# Side-chain preferences at a nanobody interface with a nucleotidyltransferase domain-containing protein

A phenylalanine on one of the target's strands marks the site, its ring lying against the nanobody's third complementarity-determining region (CDR3). The target is a nucleotidyltransferase domain-containing protein from Actinomycetota, and the sequence shown may be one domain of it.

Target sequence: MTQGHTIETRREDVHVEVRLDGVVVASSGRPVLLDETGLPTRYYLPKEDVQAELRPISLRTHCPFKGDASYWTIQTEAGTHDGIAWSYEEPKEGAEDIQGLVAFFDDRAEVVVGTG

Starting nanobody (VHH) sequence: EVQLLESGGGEVQPGGSLRLSCAASGFTFSDSYMSWYRQAPGKQREWVSTIAYNGRTGYAESVKGRFTISRDNAKNTLYLQMSSLRAEDTAVYYCAKANDPGHALSESYASWGQGTLVTVKP

Backbone model:
């Protein structure tokens, strides 16, 4: 159901830290927060604030509102986390502020949000 | 109600092959992103593979080249063909249907089967 779907981006003075296997893999004071109908707030981070190598995987999925999502793998010393993060490299109109930024699945990674 | 029932698990020697199946009902299977995940004892559940409604696939690095995901939309069935199996592939394998089509790998927004055990002997 696409009717009535909204996407809003915003910035707040917050810090986002992402951990995998107890290791910090991203730390950013400049997230773009995205609110989308029916979904929790997502935190999109600049790739340069990711301390681990982002290795692309071949999967693409399509969101009718944001465009085609790309997926990334991160390897820590303790293991490989395939498809742990996503990005929109060519987002649709209305989602331009997240272009090239990465978000992490917070049910698979520890995403901690605090004051910056 | 979404129902997913995995089958085809069992014991196998290293280097062996297995084919997992997942019978699906309660949704329009042909429109869905479908995935396999696995969970080894004492480990976090991990993504294995996804197949889109248009047949596009993705694989975790550890299984790429050894596992093949496929779907049969006429039978509402998802498959995982596993070959060159290794001890590290021992896990419960879960079938999942994405409920967030923009983010097919979200575990919180997915429907899950009960799993099928694959044991690769040392």
């Amino acid at each position: 159901m696409t009717q009535g779907h909204t996407i809003e981006t915003r910035r707040e003075d917050v810090h986002v830290e992402v951990r995998l296997d107890g290791v910090v893999v991203a730390s950013s004071g400049r997230p773009v927060l995205l609110d989308e109908t029916g979904l929790p707030t997502r935190y999109y981070l600049p790739k340069e604030d990711v301390q681990a190598e982002l290795r692309p995987i071949s999967l693409r999925t399509h969101c009718p509102f944001k465009g085609d999502a790309s997926y990334w793998t991160i390897q820590t010393e303790a293991g490989t986390h395939d498809g742990i993060a996503w990005s929109y490299e060519e987002p649709k109109e209305g989602a331009e502020d997240i272009q090239g930024l990465v978000a992490f699945f917070d049910d698979r990674a520890e995403v901690v949000v605090g004051t910056g | 109600e979404v129902q997913l029932l995995e089958s085809g698990g069992g014991e196998v020697q290293p280097g062996g092959s297995l084919r997992l199946s997942c019978a699906a009902s309660g949704f329009t299977f042909s429109d869905s992103y479908m995935s396999w995940y696995r969970q080894a004892p004492g480990k976090q559940r991990e993504w294995v593979s996804t197949i889109a409604y248009n047949g596009r696939t993705g694989y975790a690095e550890s299984v790429k080249g050894r596992f093949t995901i496929s779907r049969d939309n006429a039978k509402n069935t998802l498959y995982l063909q596993m070959s060159s199996l290794r001890a590290e592939d021992t896990a419960v394998y879960y079938c999942a249907k994405a409920n967030d089509p923009g983010h097919a790998l979200s575990e919180s927004y997915a429907s899950w089967g009960q799993g099928t055990l694959v044991t690769v002997k040392p």

All structures and changes in binding described here are computed, and none is measured. Numbering runs sequentially along each chain and follows no antibody scheme.

In the starting model, the binder's CDR3 meets that phenylalanine, target F105, along with target L39, R42, Y71 and D107. CDR1 and CDR2 lie along target residues S58 to H62, while the framework reaches target R55, I57 and D82. Each candidate carries one replacement in the binder and is compared with the incumbent, the best design up to that point.

## The centre of CDR3

The replacement S106→K is expected to reduce affinity sharply. The original serine rests against target F105, whereas the lysine candidate cannot be placed on the target with confidence. A long, charged side chain may be hard to accommodate beside the ring. The starting design remains the incumbent.

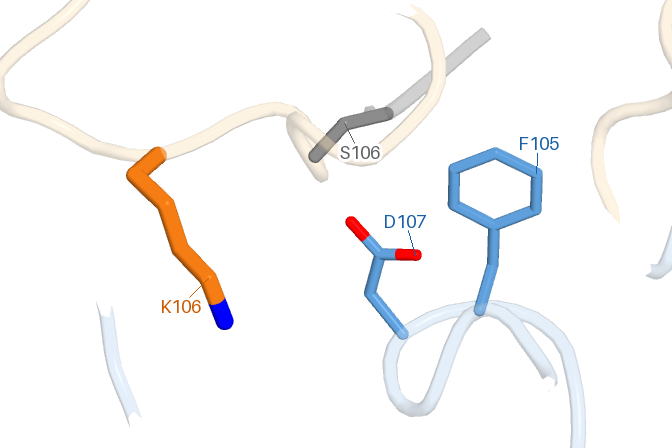
S106→K is overlaid on the earlier pose, with the old side chain in gray, the new one in orange, and target F105 and D107 in blue. These views use one predicted model apiece and draw its polar contacts as dashes; the text counts only contacts that most of the models share.

The candidate with L105→D ranks far lower and is dropped. Binder L105 sits among target L59, Y71, G83 and F105, and its backbone forms a hydrogen bond with target R108. No reliable arrangement emerges for the aspartate. The likely cost is twofold: nonpolar packing is lost, and a carboxylate would have to shed water to enter a largely hydrophobic pocket.

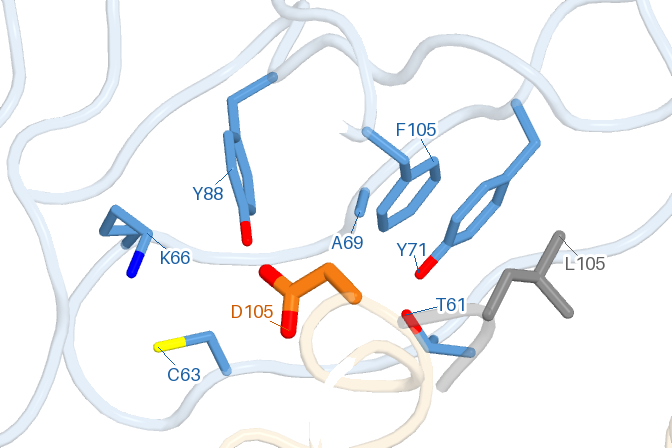
L105→D is superimposed on the earlier pose, among target residues that include T61, Y71, Y88 and F105.

With A104→K, the nanobody is much less likely to bind, by the model. The alanine contributes a backbone hydrogen bond to target Y71, and the lysine version yields no dependable structure of the complex. Because lysine offers the same backbone groups, its bulk or charge is the more plausible cause. Alanine stays.

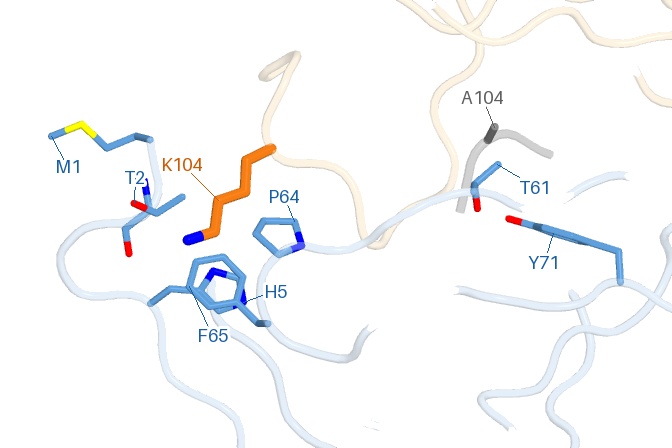
A104→K is laid onto the earlier pose near target T61, P64, F65 and Y71.

P101→H is predicted to destabilize the complex severely. The proline only grazes target T61 and H62, yet with histidine the binding geometry becomes uncertain. Such light contacts do not explain the result. Proline may help shape the loop by restricting its backbone, or histidine may lack room, and the replacement is not kept.

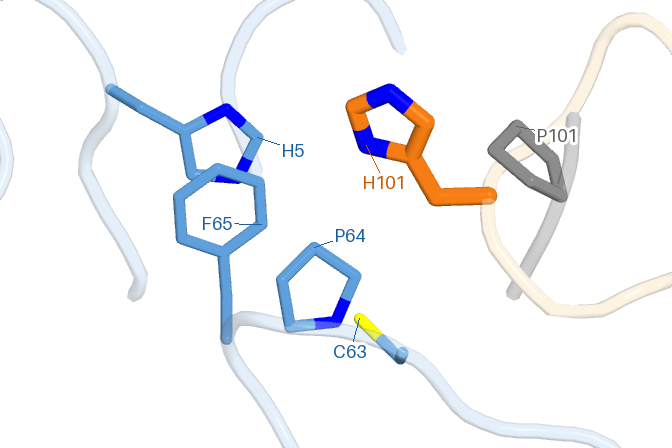
P101→H is shown with target H5, C63, P64 and F65.

## CDR2 and the flank of CDR3

G58→S, in CDR2, is far inferior by the score, so glycine is retained. The glycine makes only glancing contact with target S58 and L59, and the model finds no convincing placement for the serine candidate. Glycine permits close approach and backbone angles that other residues disfavor, and either property could matter here.

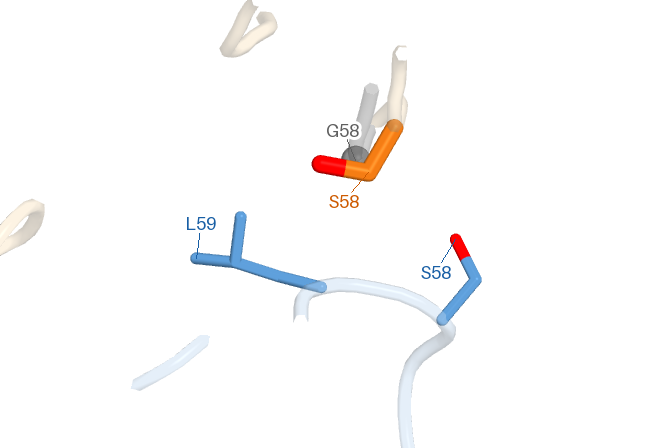
G58→S appears beside target S58 and L59.

On the flank of CDR3, S108→Y ranks far below the incumbent and is set aside. The serine packs against target D107 and hydrogen-bonds to it through both backbone and side chain. Tyrosine preserves the packing and the backbone bond but loses the side-chain bond, probably because its hydroxyl lies too far out. Elsewhere, binder H103 loses its hydrogen bond to target R42.

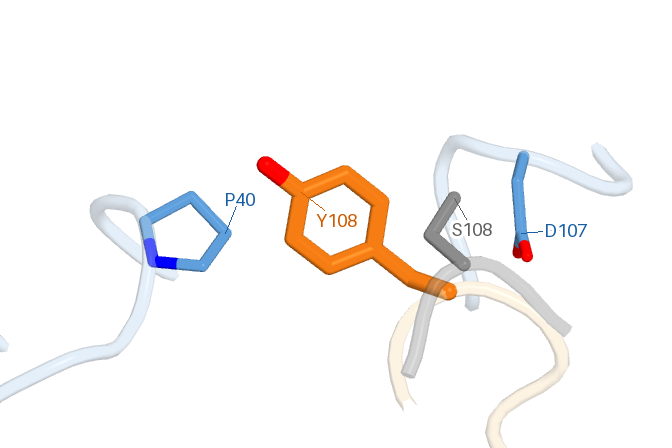
S108→Y is drawn with target P40 and D107.

Y53→S is expected to reduce affinity, and the incumbent is unchanged. This CDR2 tyrosine brushes target H62, while the shorter serine maintains no contact with the target. The ring may supply a little peripheral packing or support its own loop, although the contact is too faint to settle the question.

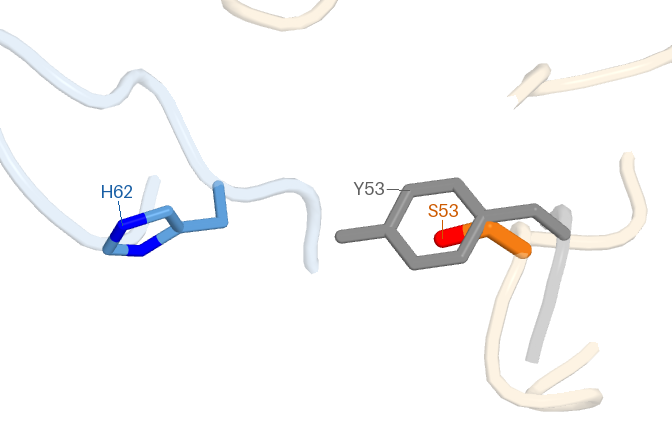
Y53→S is shown near target H62.

R56→N is expected to enhance affinity. The CDR2 arginine hydrogen-bonds to the backbone of target S58 and lies against target R60, bringing two positive charges together. Asparagine keeps the bond to target S58, adds one to the backbone of target R60, and packs against target L59. The gain plausibly combines relief of repulsion with an amide well suited to pairing with exposed backbone. This candidate becomes the incumbent.

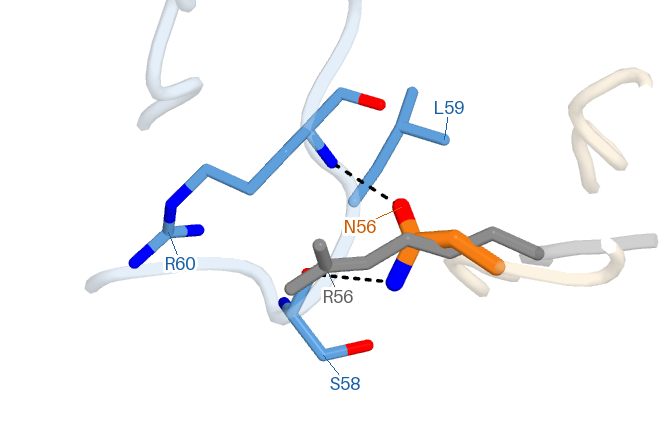
R56→N is seen alongside target S58, L59 and R60.

Built on that incumbent, G58→Y is predicted to destabilize the complex greatly and is discarded. The glycine now skims target I57, S58 and L59, and the tyrosine candidate has no well-defined position on the target. Since a small side chain and a large one both fare badly, this position seems to need glycine itself.

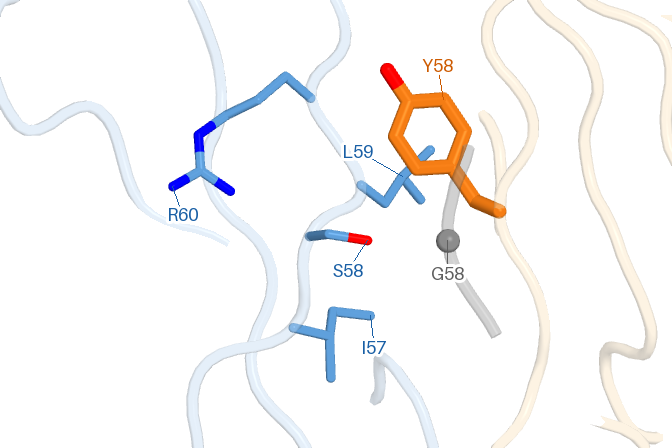
G58→Y is displayed with target I57, S58, L59 and R60.

T57→N ranks about level with the incumbent. Both residues hydrogen-bond to target S58 through their own backbone, and the asparagine candidate adds a bond between its backbone and that of target L59. The added bond brings no evident advantage. Main-chain contacts may make this position fairly indifferent to its side chain, and threonine is carried forward.

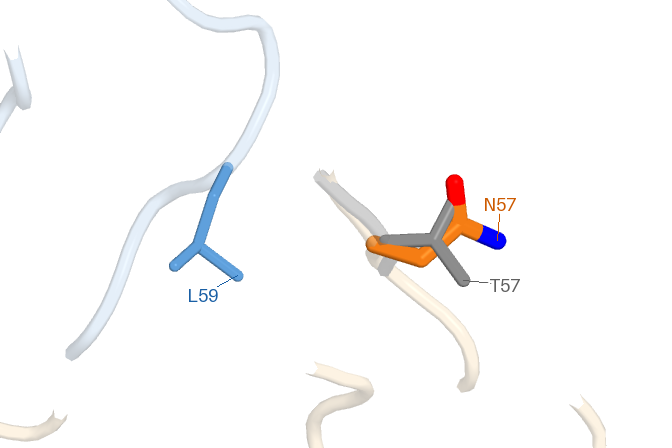
T57→N is pictured next to target L59.

## CDR1 and the flank of CDR3

The Y33→F candidate is much less likely to bind, by the model, and is not adopted. In CDR1, the tyrosine lies against target T61 and hydrogen-bonds to the backbone of target H62. Phenylalanine retains the packing but cannot make the bond. The two side chains differ only by a hydroxyl, which points to that group as an important contributor.

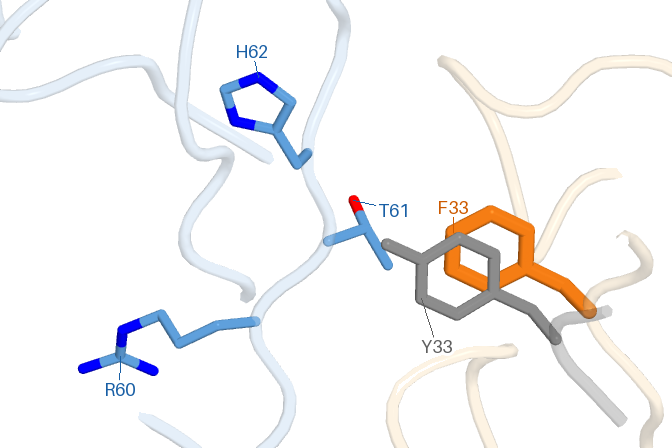
Y33→F is shown with target R60, T61 and H62.

S108→Y, now tested on the incumbent carrying N56, is inferior by the score. Tyrosine again keeps the backbone bond and packing with target D107 while giving up the side-chain bond. This time the accompanying loss is the salt bridge between binder E61 and target R55. The missing bond to target D107 is common to both tests, making it the more consistent explanation. Serine stays.

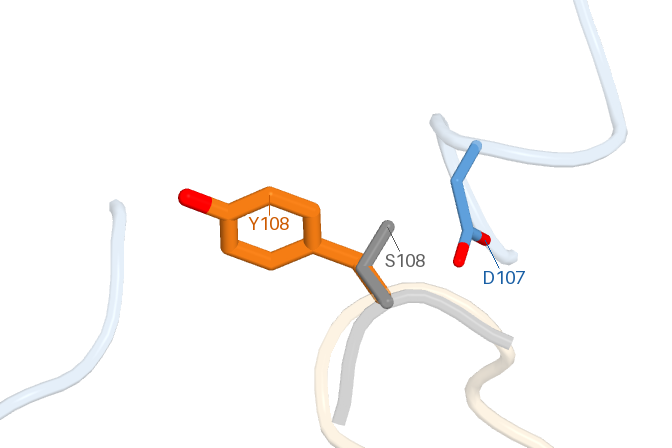
S108→Y is drawn beside target D107.

Y33→W is expected to reduce affinity substantially, leaving tyrosine in place. Tryptophan packs against both target T61 and H62 but lacks the tyrosine's hydrogen bond to the H62 backbone. A backbone bond from binder P101 to target T61 also disappears. Together with the phenylalanine result, this suggests that aromatic surface cannot substitute for a well-placed hydroxyl.

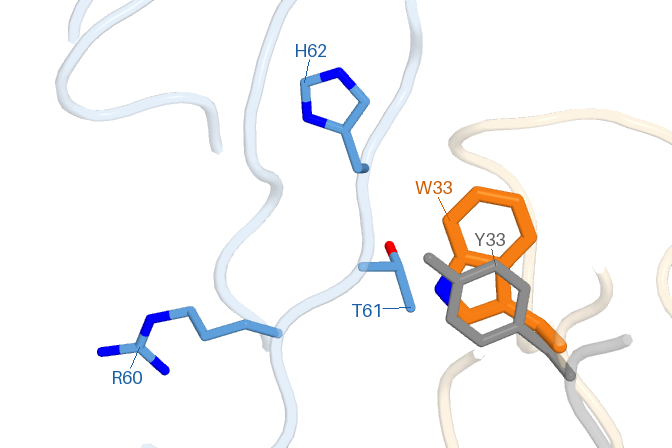
Y33→W appears with target R60, T61 and H62.

## Along CDR3

E107→P is predicted to stabilize the complex. The glutamate packs against target R108 and makes a backbone hydrogen bond to target D107, whereas proline keeps only the packing. Elsewhere, binder H103 gains packing against target R42, and binder P101 loses its backbone bond to target T61. These contacts alone do not account for the gain. One possibility is that proline holds the loop near its bound shape, lowering the cost of ordering it. The new incumbent carries R56→N/E107→P.

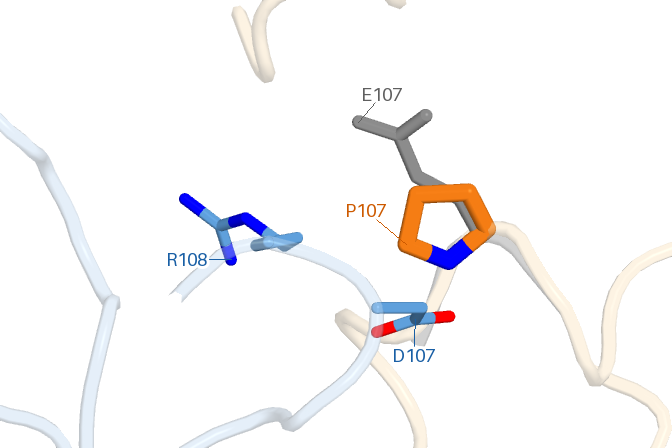
E107→P is shown alongside target D107 and R108.

S106→D ranks far lower than this incumbent and is rejected. The serine here touches target F105 and hydrogen-bonds to target D107. Aspartate keeps the ring contact and forms a salt bridge with target R42, but it trades the hydrogen bond for a negative charge close to target D107.

Binder G102 gains a backbone bond to target Y88, yet CDR2 loosens: binder N56 and T57 lose their bonds to target S58, and N56 no longer rests on target L59. The new salt bridge apparently cannot offset these changes. Given the lysine result as well, a small neutral residue seems to suit this position.

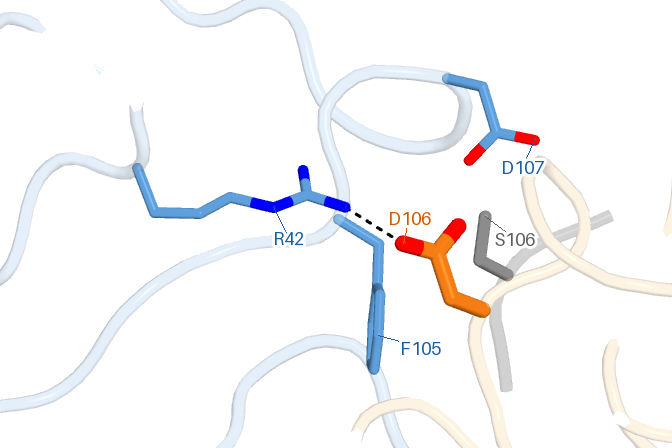
S106→D is displayed among target R42, F105 and D107.

Y109→R leaves predicted affinity essentially unchanged. The tyrosine lies against target L39 and P40. Arginine keeps only the P40 contact and brings its charge near target R42, while binder H103 loses contact with target L39. These changes look unfavorable, so the contacts do not explain the even result. The incumbent keeps its tyrosine.

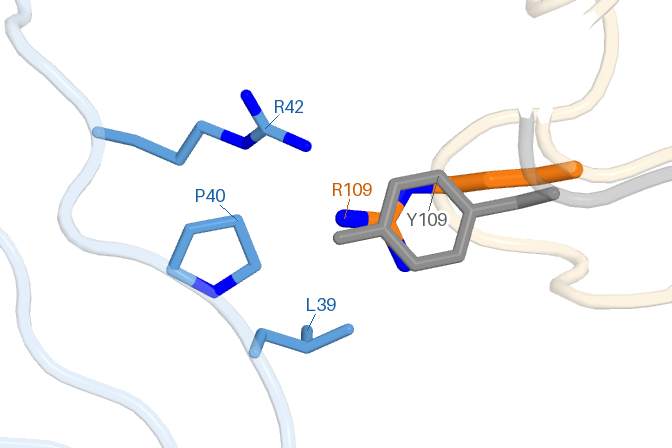
Y109→R is pictured with target L39, P40 and R42.

D100→V is neither superior nor inferior by the score, and aspartate is retained. Either side chain packs against target L39, and the valine candidate gains a backbone bond from binder G102 to target Y71. Although valine might seem the more natural neighbor for a leucine, the tie suggests that polarity matters little at this contact.

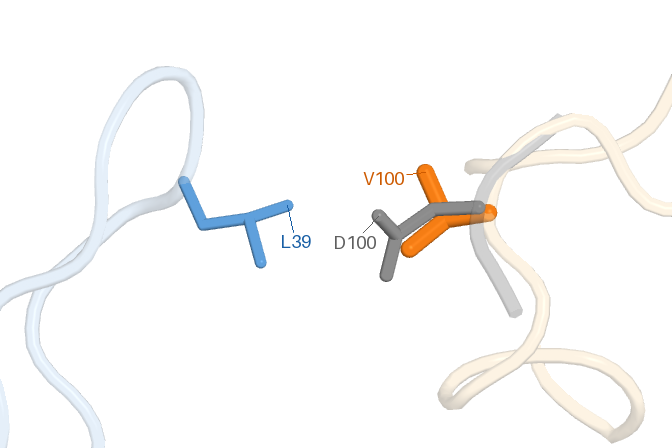
D100→V is seen next to target L39.

L105→W makes binding far less likely, by the model, and is not carried forward. Leucine fits among target L59, Y71, G83 and F105, whereas tryptophan makes only faint contact with target T61, Y71 and F105 and loses the backbone bond to target R108. The indole is probably too large to seat there. With the aspartate result, this implies that the pocket selects for both size and nonpolar character.

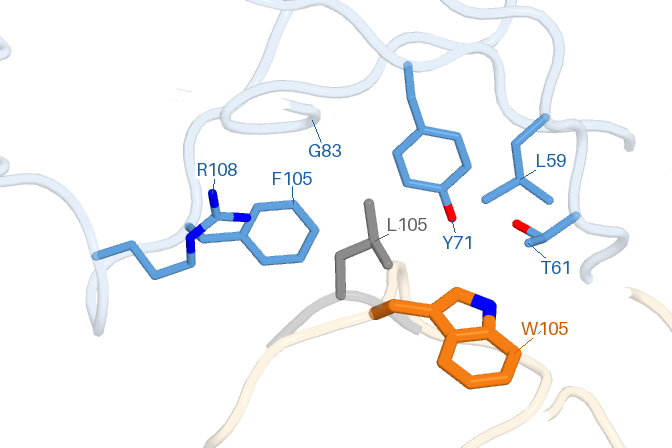
L105→W is drawn with target L59, T61, Y71, G83, F105 and R108.

## The interface as a whole

The best design overall carries R56→N/E107→P. It ranks far higher than the starting nanobody, and its interface is predicted with confidence.

Final nanobody sequence: EVQLLESGGGEVQPGGSLRLSCAASGFTFSDSYMSWYRQAPGKQREWVSTIAYNGNTGYAESVKGRFTISRDNAKNTLYLQMSSLRAEDTAVYYCAKANDPGHALSPSYASWGQGTLVTVKP

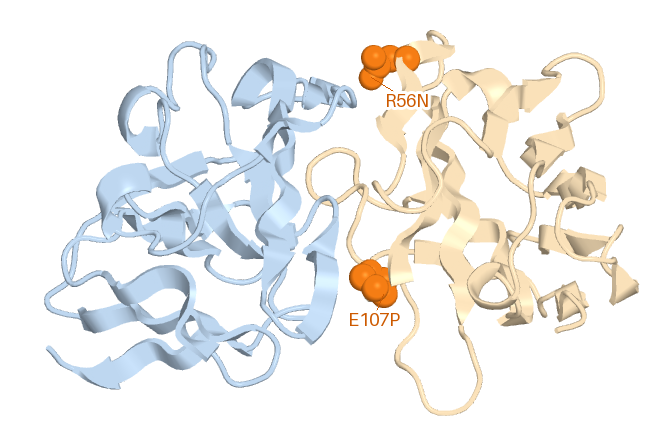
The whole final complex shows the target in pale blue and the binder in pale orange, with the side chains changed by R56→N/E107→P as orange spheres.

The predictions favor a binder that places a medium-sized aliphatic side chain, L105, among target L59, Y71, G83 and F105. Around it, they favor a compact CDR3: alanine at 104, prolines at 101 and 107, and serines at 106 and 108 that hydrogen-bond to target D107. Along target S58 to H62, the preferred binder residues are Y33 with its hydroxyl, a neutral amide at 56, glycine at 58, and tyrosine over serine at 53. Binder H103 and framework residues W47, A60 and E61 also contact the target, but their preferences are untested.

Binder positions 57, 100 and 109 each tolerate the one alternative examined. The predictions disfavor lysine at 104, histidine at 101, a charged or oversized residue at 105, either charge at 106, tyrosine at 108, a side chain at 58, loss of the hydroxyl at 33, and a positive charge beside target R60.